Designing a nanobody against a DUF3617 family protein

Our target is a DUF3617 family protein from Hyphomicrobium. The site is built mostly from beta strands, which present a mix of hydrophobic and polar side chains, together with loops that carry several acidic residues.

The target sequence: MHTAPQKFSRALTALAALTLAAGSAHAAAPSYVGTWASDLAQCKVPQERPEAPLVLQEKRFDQYETHCTFSSAEGAGDEWKVKANCQVEGDAQAYDFTLTVSGDTLTLTDDAGSQDLLRCR

The starting nanobody: EVQLVESGGGLVQPGGSLTLSCAASGFTFIPPYMAWYRQAPGKKRELVAGVTSSGITDYMDSVKGRFTISRDNAKNSVYLQMNSLRAEDTAVYYCAAPWNSMGIIGYWGQGTLVTVSS

A model of the two together, with the target as the first chain:
Amino acid sequence: MHTAPQKFSRALTALAALTLAAGSAHAAAPSYVGTWASDLAQCKVPQERPEAPLVLQEKRFDQYETHCTFSSAEGAGDEWKVKANCQVEGDAQAYDFTLTVSGDTLTLTDDAGSQDLLRCR
Amino acid sequence: EVQLVESGGGLVQPGGSLTLSCAASGFTFIPPYMAWYRQAPGKKRELVAGVTSSGITDYMDSVKGRFTISRDNAKNSVYLQMNSLRAEDTAVYYCAAPWNSMGIIGYWGQGTLVTVSS
């Protein structure tokens, strides 16, 4: 027995780790993510003011003393049906609404109707 | 369709008084907050006064003691009594209201001009 055990080629380890790490290639953030206002003059107003813009994140929105966390946001592309739990000046409320995005316009639809909001830059 | 219609603007001398009115229509809910804003030429739009549906008020510092905001929920109206007017109060005054029951400001009137000049 004069062969060193070449069983440990270690080439085996080549397989893999990198292809799994590419898993961060996914869809962009939902198109509703951003800062939105019904009047562009509101876009730079601080959140401490009642006329502050609506700040939408993937699973929440915030405006002044209204803070909402999404329990669901169902949809794809440019339309989402959202169920949210909100605090309004400390009072808990459920809030259900639809978000529709077309370019720089977000339409929010709830039981009071629909409102178009402009994307803040 | 929600509409906000301001009235009561005009020319007034320093130390004079004006009452601004805002008639609101088309709401399917009681607005939890209504406000008056103003914008002078070359300035940012700024909150002047606000009032909740329960009557809690807030004022910018420079108008405290001179201006009084009030509302009449039955008429869907909001008012701004402006006393002891100064030249720096010259601006277009806007009524503002929320577009939803959560109180998110997004309806604006066309504005009424207040000019304080001798």
């Amino acid at each position: 027995m004069h062969t060193a055990p070449q069983k440990f080629s270690r080439a085996l380890t080549a397989l893999a780790a990198l292809t799994l790490a590419a898993g961060s290639a996914h869809a962009a953030a939902p198109s509703y993510v951003g800062t939105w206002a019904s009047d562009l003059a509101q876009c730079k107003v601080p959140q401490e003011r009642p006329e502050a813009p609506l700040v939408l994140q993937e699973k929440r929105f915030d405006q002044y003393e209204t803070h909402c966390t999404f329990s669901s946001a169902e949809g794809a592309g440019d339309e989402w049906k959202v169920k949210a739990n909100c605090q309004v000046e400390g009072d808990a409320q459920a809030y259900d609404f639809t978000l529709t995005v077309s370019g720089d316009t977000l339409t929010l639809t709830d039981d009071a109707g629909s409102q178009d909001l402009l994307r803040c830059r | 369709e929600v509409q906000l219609v301001e009235s009561g603007g005009g020319l007034v001398q320093p130390g004079g008084s004006l009452t601004l009115s805002c008639a609101a229509s088309g709401f399917t809910f009681i607005p939890p907050y209504m406000a008056w804003y103003r914008q002078a030429p070359g300035k940012k739009r700024e909150l002047v006064a606000g009032v909740t549906s329960s009557g809690i008020t807030d004022y910018m510092d420079s108008v405290k003691g001179r201006f009084t905001i009030s509302r009449d929920n039955a008429k869907n109206s909001v008012y701004l009594q402006m006393n002891s007017l100064r030249a720096e109060d010259t601006a277009v005054y806007y009524c503002a209201a929320p577009w939803n029951s959560m109180g998110i400001i997004g309806y604006w009137g066309q504005g009424t001009l207040v000019t304080v000049s001798s």

Everything we say about binding is inferred from predicted structures, and nothing is measured. Residues are numbered sequentially along each chain, without an antibody numbering scheme.

In the starting model, the nanobody lays its third binding loop, CDR3, across the target's strands, while its framework meets the target loop holding P50 and E51. Each step makes one mutation in the best design so far and is compared with that design.

We begin with I104Q, in CDR3, where the isoleucine rests against the target's F61 and Q63. The mutation is predicted to boost binding greatly, and we carry it forward. The glutamine makes a hydrogen bond to target Q63 and lies against T66. The whole pose shifts as well: binder F29 gains target Q115, binder R45 reaches E51, binder Y37 trades side-chain contacts with E51 for P50, and binder Y33 leaves P50. A polar partner probably suits Q63 better than a hydrocarbon does, though the rearrangement may contribute too.

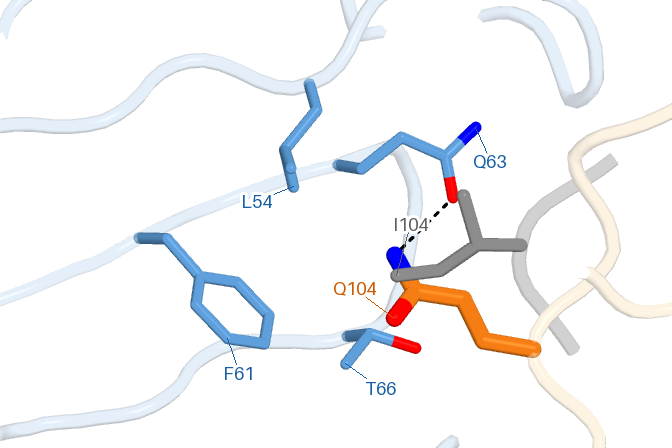
I104Q beside target L54, F61, Q63 and T66, with the old side chain gray, the new one orange and target residues blue. Dashes in these pictures mark polar contacts in a single prediction; the text goes by what most predictions agree on, which may be fewer bonds.

Next is S101K, also in CDR3. The serine makes hydrogen bonds to target D110 through both its backbone and its hydroxyl. This variant ranks far lower, so the serine stays. The lysine forms a salt bridge with target D111, but the bonds to D110 are gone, and the pose shifts to undo the contact changes seen elsewhere with I104Q. Pairing opposite charges apparently does not repay the loss of the serine's close fit.

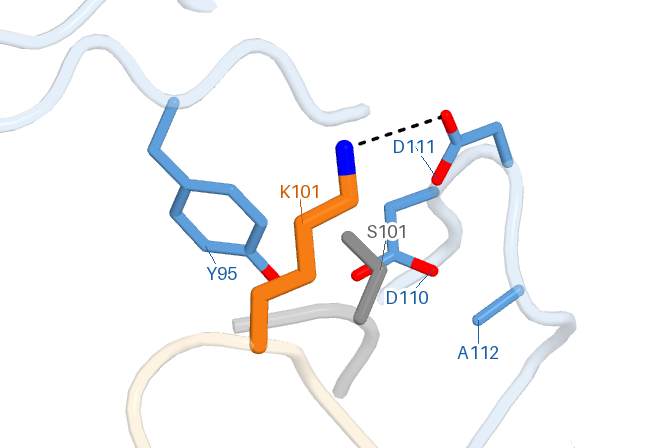
S101K with target Y95, D110, D111 and A112.

In CDR1, F29W enlarges a phenylalanine that touches target A112 and Q115. The ranking hardly moves, and we keep the phenylalanine. The tryptophan holds on to A112 but not Q115, so its larger ring seems to find nothing more to use.

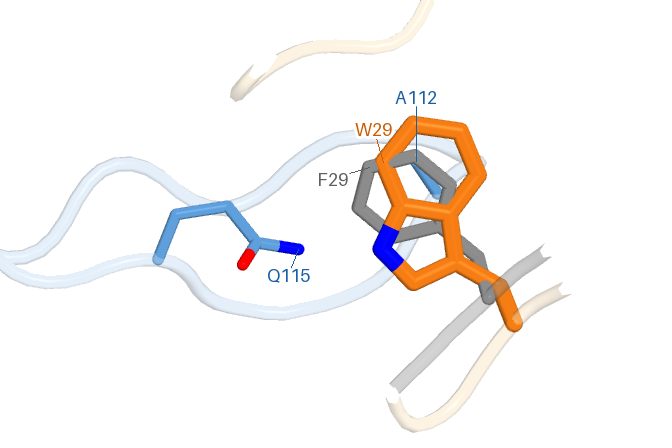
F29W near target A112 and Q115.

Back in CDR3, W99F replaces a tryptophan lying on three target leucines, L54, L108 and L117. The calculation favors this mutation, and it joins I104Q in the best design so far. The phenylalanine touches the same leucines, so the contacts alone do not explain the gain. Perhaps a smaller ring with no polar nitrogen sits more comfortably on this hydrophobic patch.

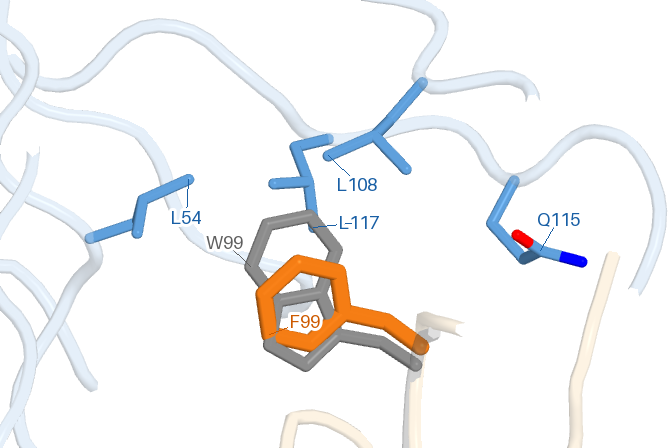
W99F among target L54, L108, Q115 and L117.

With F99 in place, S101K comes up again, and the serine it replaces is still hydrogen-bonded to target D110. The mutation is predicted to diminish binding and is set aside. This time the lysine keeps the backbone bond to D110, lies against target Y95, D110 and D111, and makes the salt bridge to D111. Those additions do not compensate, which suggests that the missing hydroxyl bond matters.

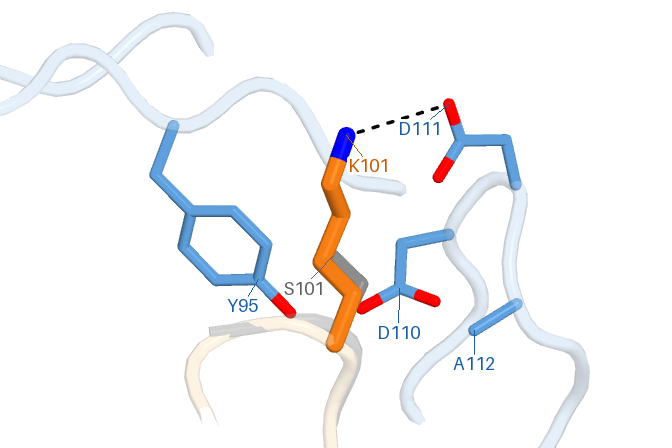
S101K shown with target residues Y95, D110, D111 and A112.

Q104I now restores the original isoleucine, in place of the glutamine that bonds to target Q63 and touches T66. The calculation strongly disfavors it, and glutamine remains. The isoleucine returns to target F61 and Q63, and the pose shifts, with binder F29, Y33, Y37 and R45 reversing their earlier changes. The preference for glutamine thus holds with either ring at position 99, and this residue appears to influence how the whole nanobody sits.

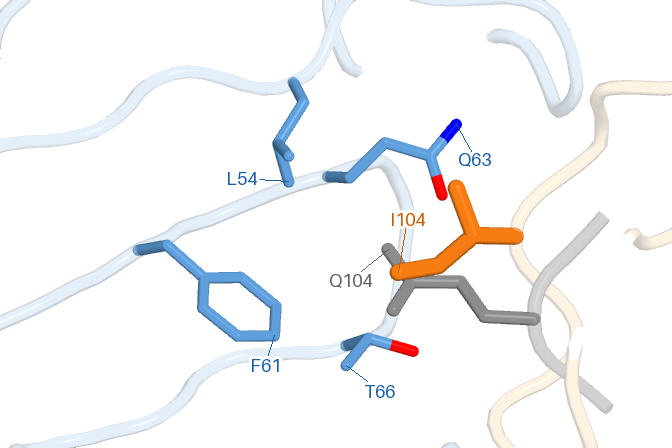
Q104I beside target L54, F61, Q63 and T66.

We turn to M102E. This CDR3 methionine nestles against C86, Q93 and Y95 on the target's strands. Glutamate is predicted to be very harmful, and we do not keep it. The variant has no reliable modelled pose, so we cannot describe new contacts. A plausible reason is the cost of stripping water from a charged group to put it where a nonpolar chain used to lie.

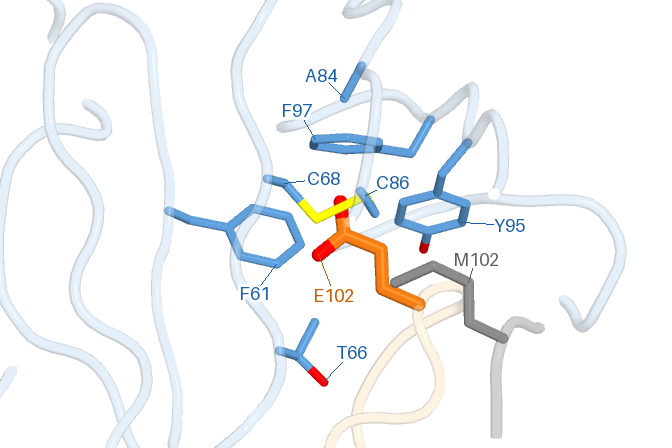
M102E laid onto the earlier design's pose, with target F61, T66, C68, C86 and Y95.

Further along CDR3, I105N changes an isoleucine that only grazes target Q63. The design ranks far lower, and isoleucine is retained. The asparagine brushes target P50 and Q63, while binder M102 picks up target F61, and none of that explains so large a drop. The isoleucine may help to shape the binder's own loop, a job that target contacts would not reveal.

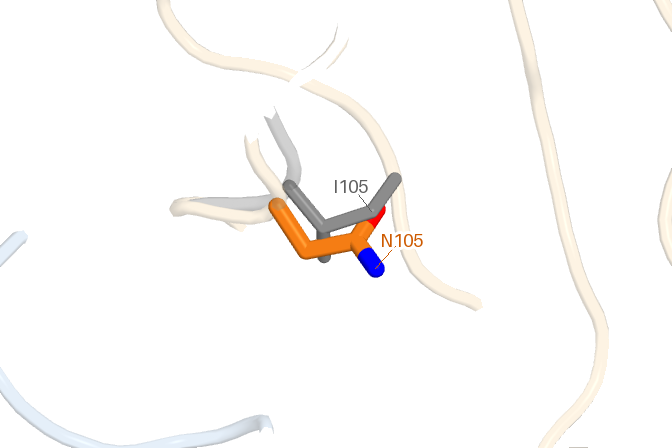
I105N, with no target residue close enough to be drawn.

M102H puts a histidine where the methionine meets target C86, Q93 and Y95. It is heavily disfavored by the calculation and is dropped. No dependable placement on the target emerges. A rigid, polar ring may be unable to follow a surface that a flexible methionine can mould itself to.

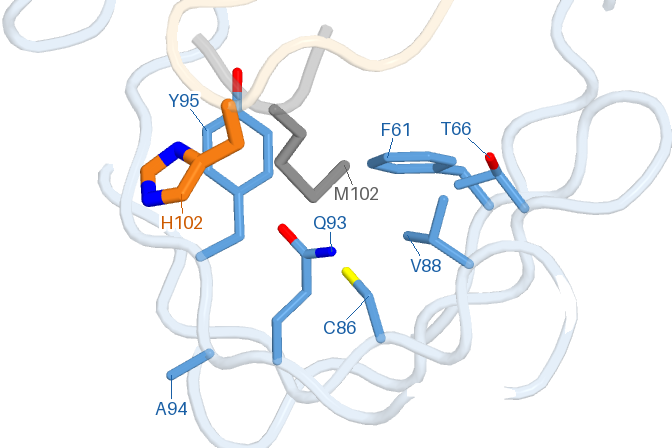
M102H with target F61, T66, C86, V88, Q93 and Y95.

The next step is Y107M, at a CDR3 tyrosine that leans on target S38 and Q115. The mutation is predicted to diminish binding sharply, so tyrosine stays. Methionine still reaches Q115 but loses S38, and binder F29 loses its own contact with Q115. The broad, flat ring probably spans the two target residues and helps keep the neighboring packing in order.

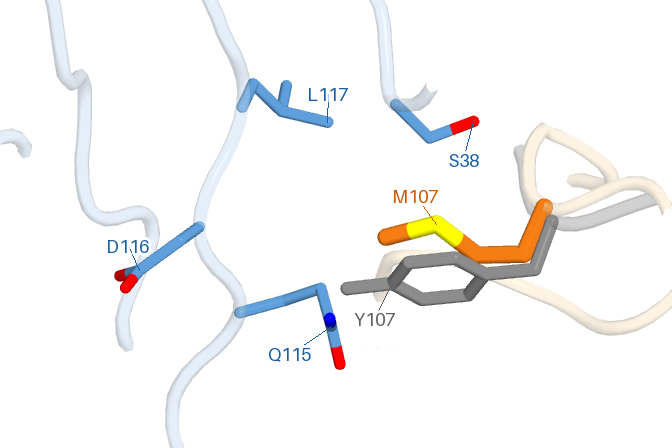
Y107M near target S38, Q115, D116 and L117.

Over in CDR2, I56S alters an isoleucine with no consistent contact with the target. The change is predicted to be harmless but no help, and it is not carried forward. Serine makes no lasting contact either, as we might expect for a position outside the working interface.

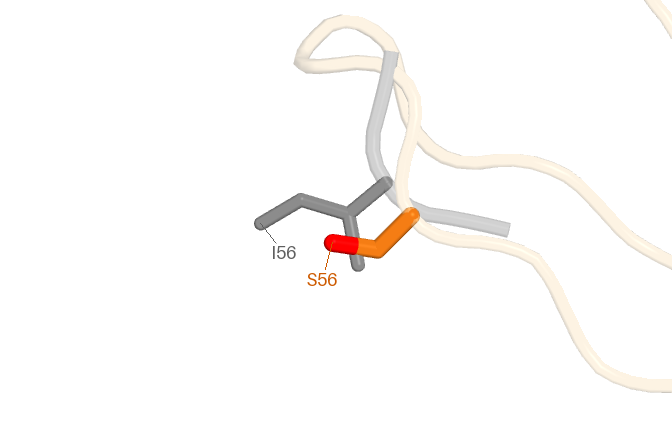
I56S, with no target residue near enough to show.

With M102N, a short amide replaces the methionine that lies against target C86, Q93 and Y95. This ranks far below the best design so far and is discarded. The model cannot place the variant with confidence. Asparagine is neutral, so charge alone cannot explain the losses at this position, and its polarity or shorter reach may be responsible.

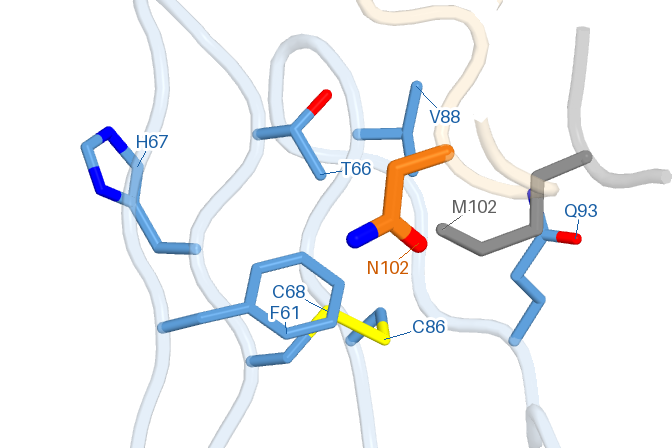
M102N laid onto the earlier design's pose, with target F61, T66, C68, C86, V88 and Q93.

F99I exchanges the ring resting on target L54, L108 and L117 for a branched aliphatic chain. The two designs rank about level, and phenylalanine stays. Of those leucines, isoleucine touches only L117. Neither aromatic character nor contact with the whole patch seems essential, then. Taken with W99F, this suggests that the position suits a hydrophobic side chain less bulky than tryptophan.

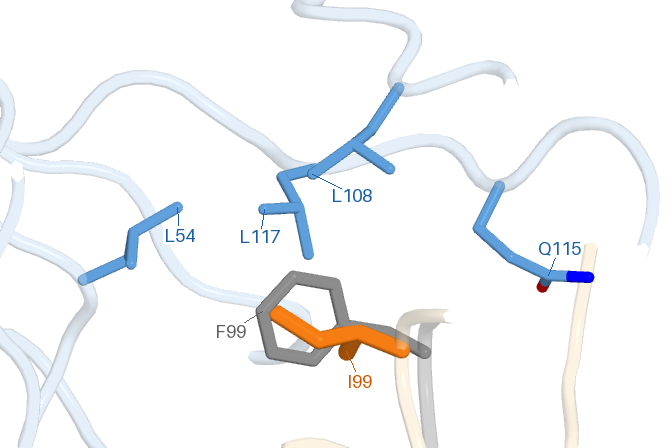
F99I among target L54, L108, Q115 and L117.

S101G removes the side chain of the serine whose hydroxyl and backbone both bond to target D110. Predicted binding is greatly diminished, and we keep the serine. Glycine preserves the backbone bond, and binder T28 gains hydrogen bonds to target Q115 and the backbone of S114, but these do not offset the change. Glycine and lysine both lack the hydroxyl bond to D110, making that the likeliest shared cause. Glycine may also loosen the loop.

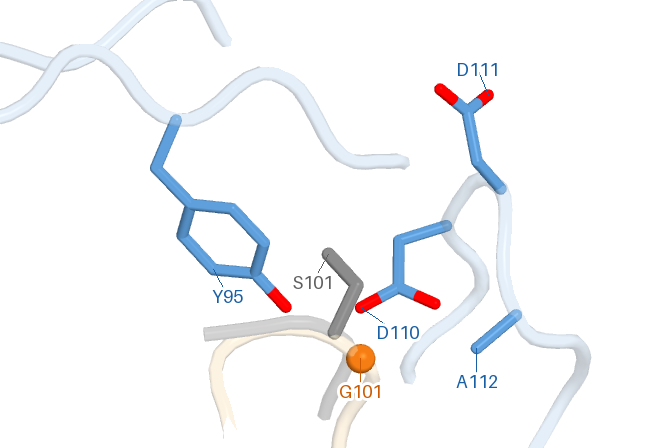
S101G with target Y95, D110, D111 and A112.

M102Q offers a side chain of about the same length as the methionine packed against target C86, Q93 and Y95. The calculation strongly disfavors it, and methionine is retained. Again there is no trustworthy pose to inspect. Since glutamine is neutral, flexible and similar in reach, the simplest reading of all the replacements here is that this spot needs methionine's nonpolar character.

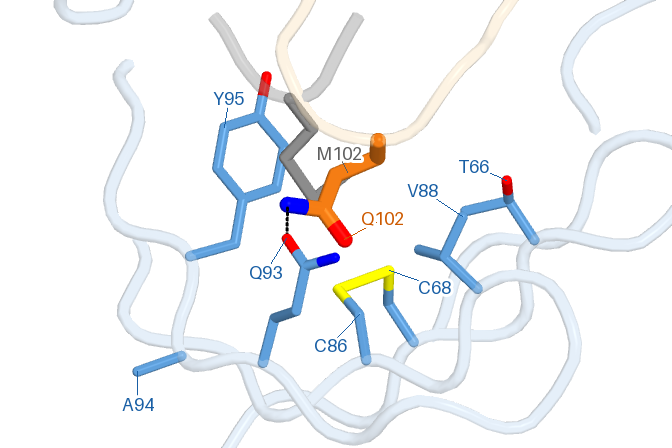
M102Q with target T66, C68, C86, V88, Q93 and Y95.

G106T adds a branched side chain to a CDR3 glycine whose backbone makes a hydrogen bond to target S38. The mutation is predicted to be very harmful and is left out. The variant settles into no convincing pose. Threonine may crowd the close approach to S38, or the loop may need a backbone shape that glycine adopts more easily.

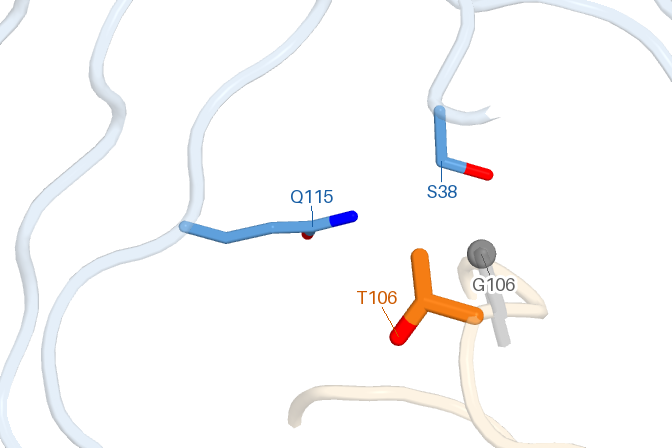
G106T near target S38 and Q115.

The best design overall is therefore I104Q/W99F. It ranks far higher than the starting nanobody, and its interface is predicted with moderate confidence.

Its sequence: EVQLVESGGGLVQPGGSLTLSCAASGFTFIPPYMAWYRQAPGKKRELVAGVTSSGITDYMDSVKGRFTISRDNAKNSVYLQMNSLRAEDTAVYYCAAPFNSMGQIGYWGQGTLVTVSS

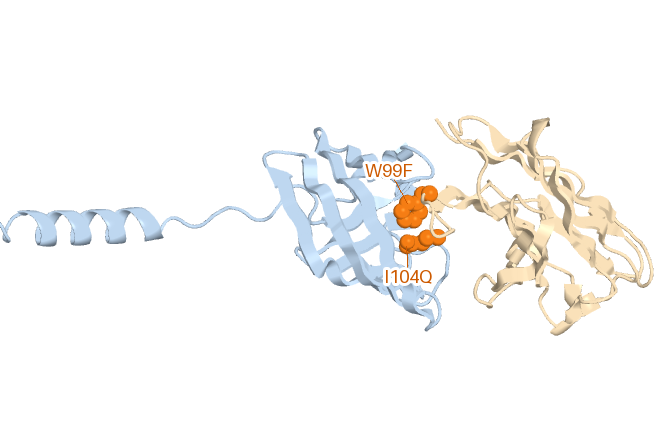
The whole final complex, with the target pale blue, the binder pale orange and the I104Q/W99F side chains as orange spheres.

So what does this target want from a binder? The predictions favor an interface carried by CDR3, with each side chain matched to its own patch. On the polar side, they favor glutamine at binder position 104 to bond with target Q63, and serine at 101 to hold target D110. On the hydrophobic side, they favor methionine at 102 against target C86, Q93 and Y95, and phenylalanine, or about equally isoleucine, at 99 by the target's leucines. They also favor keeping binder I105 despite its faint contact, G106 for its backbone approach to target S38, and Y107 across target S38 and Q115.

Around that core, the binder's framework residues Y37, R45 and W108 meet the target's P50 and E51 loop in the model, though no mutation tests them. Binder positions 29 and 56 each tolerate the one replacement tried. What the predictions advise against is a polar or charged residue at 102, isoleucine at 104, asparagine at 105, threonine at 106, methionine at 107, and giving up the hydroxyl at 101, even in exchange for a salt bridge.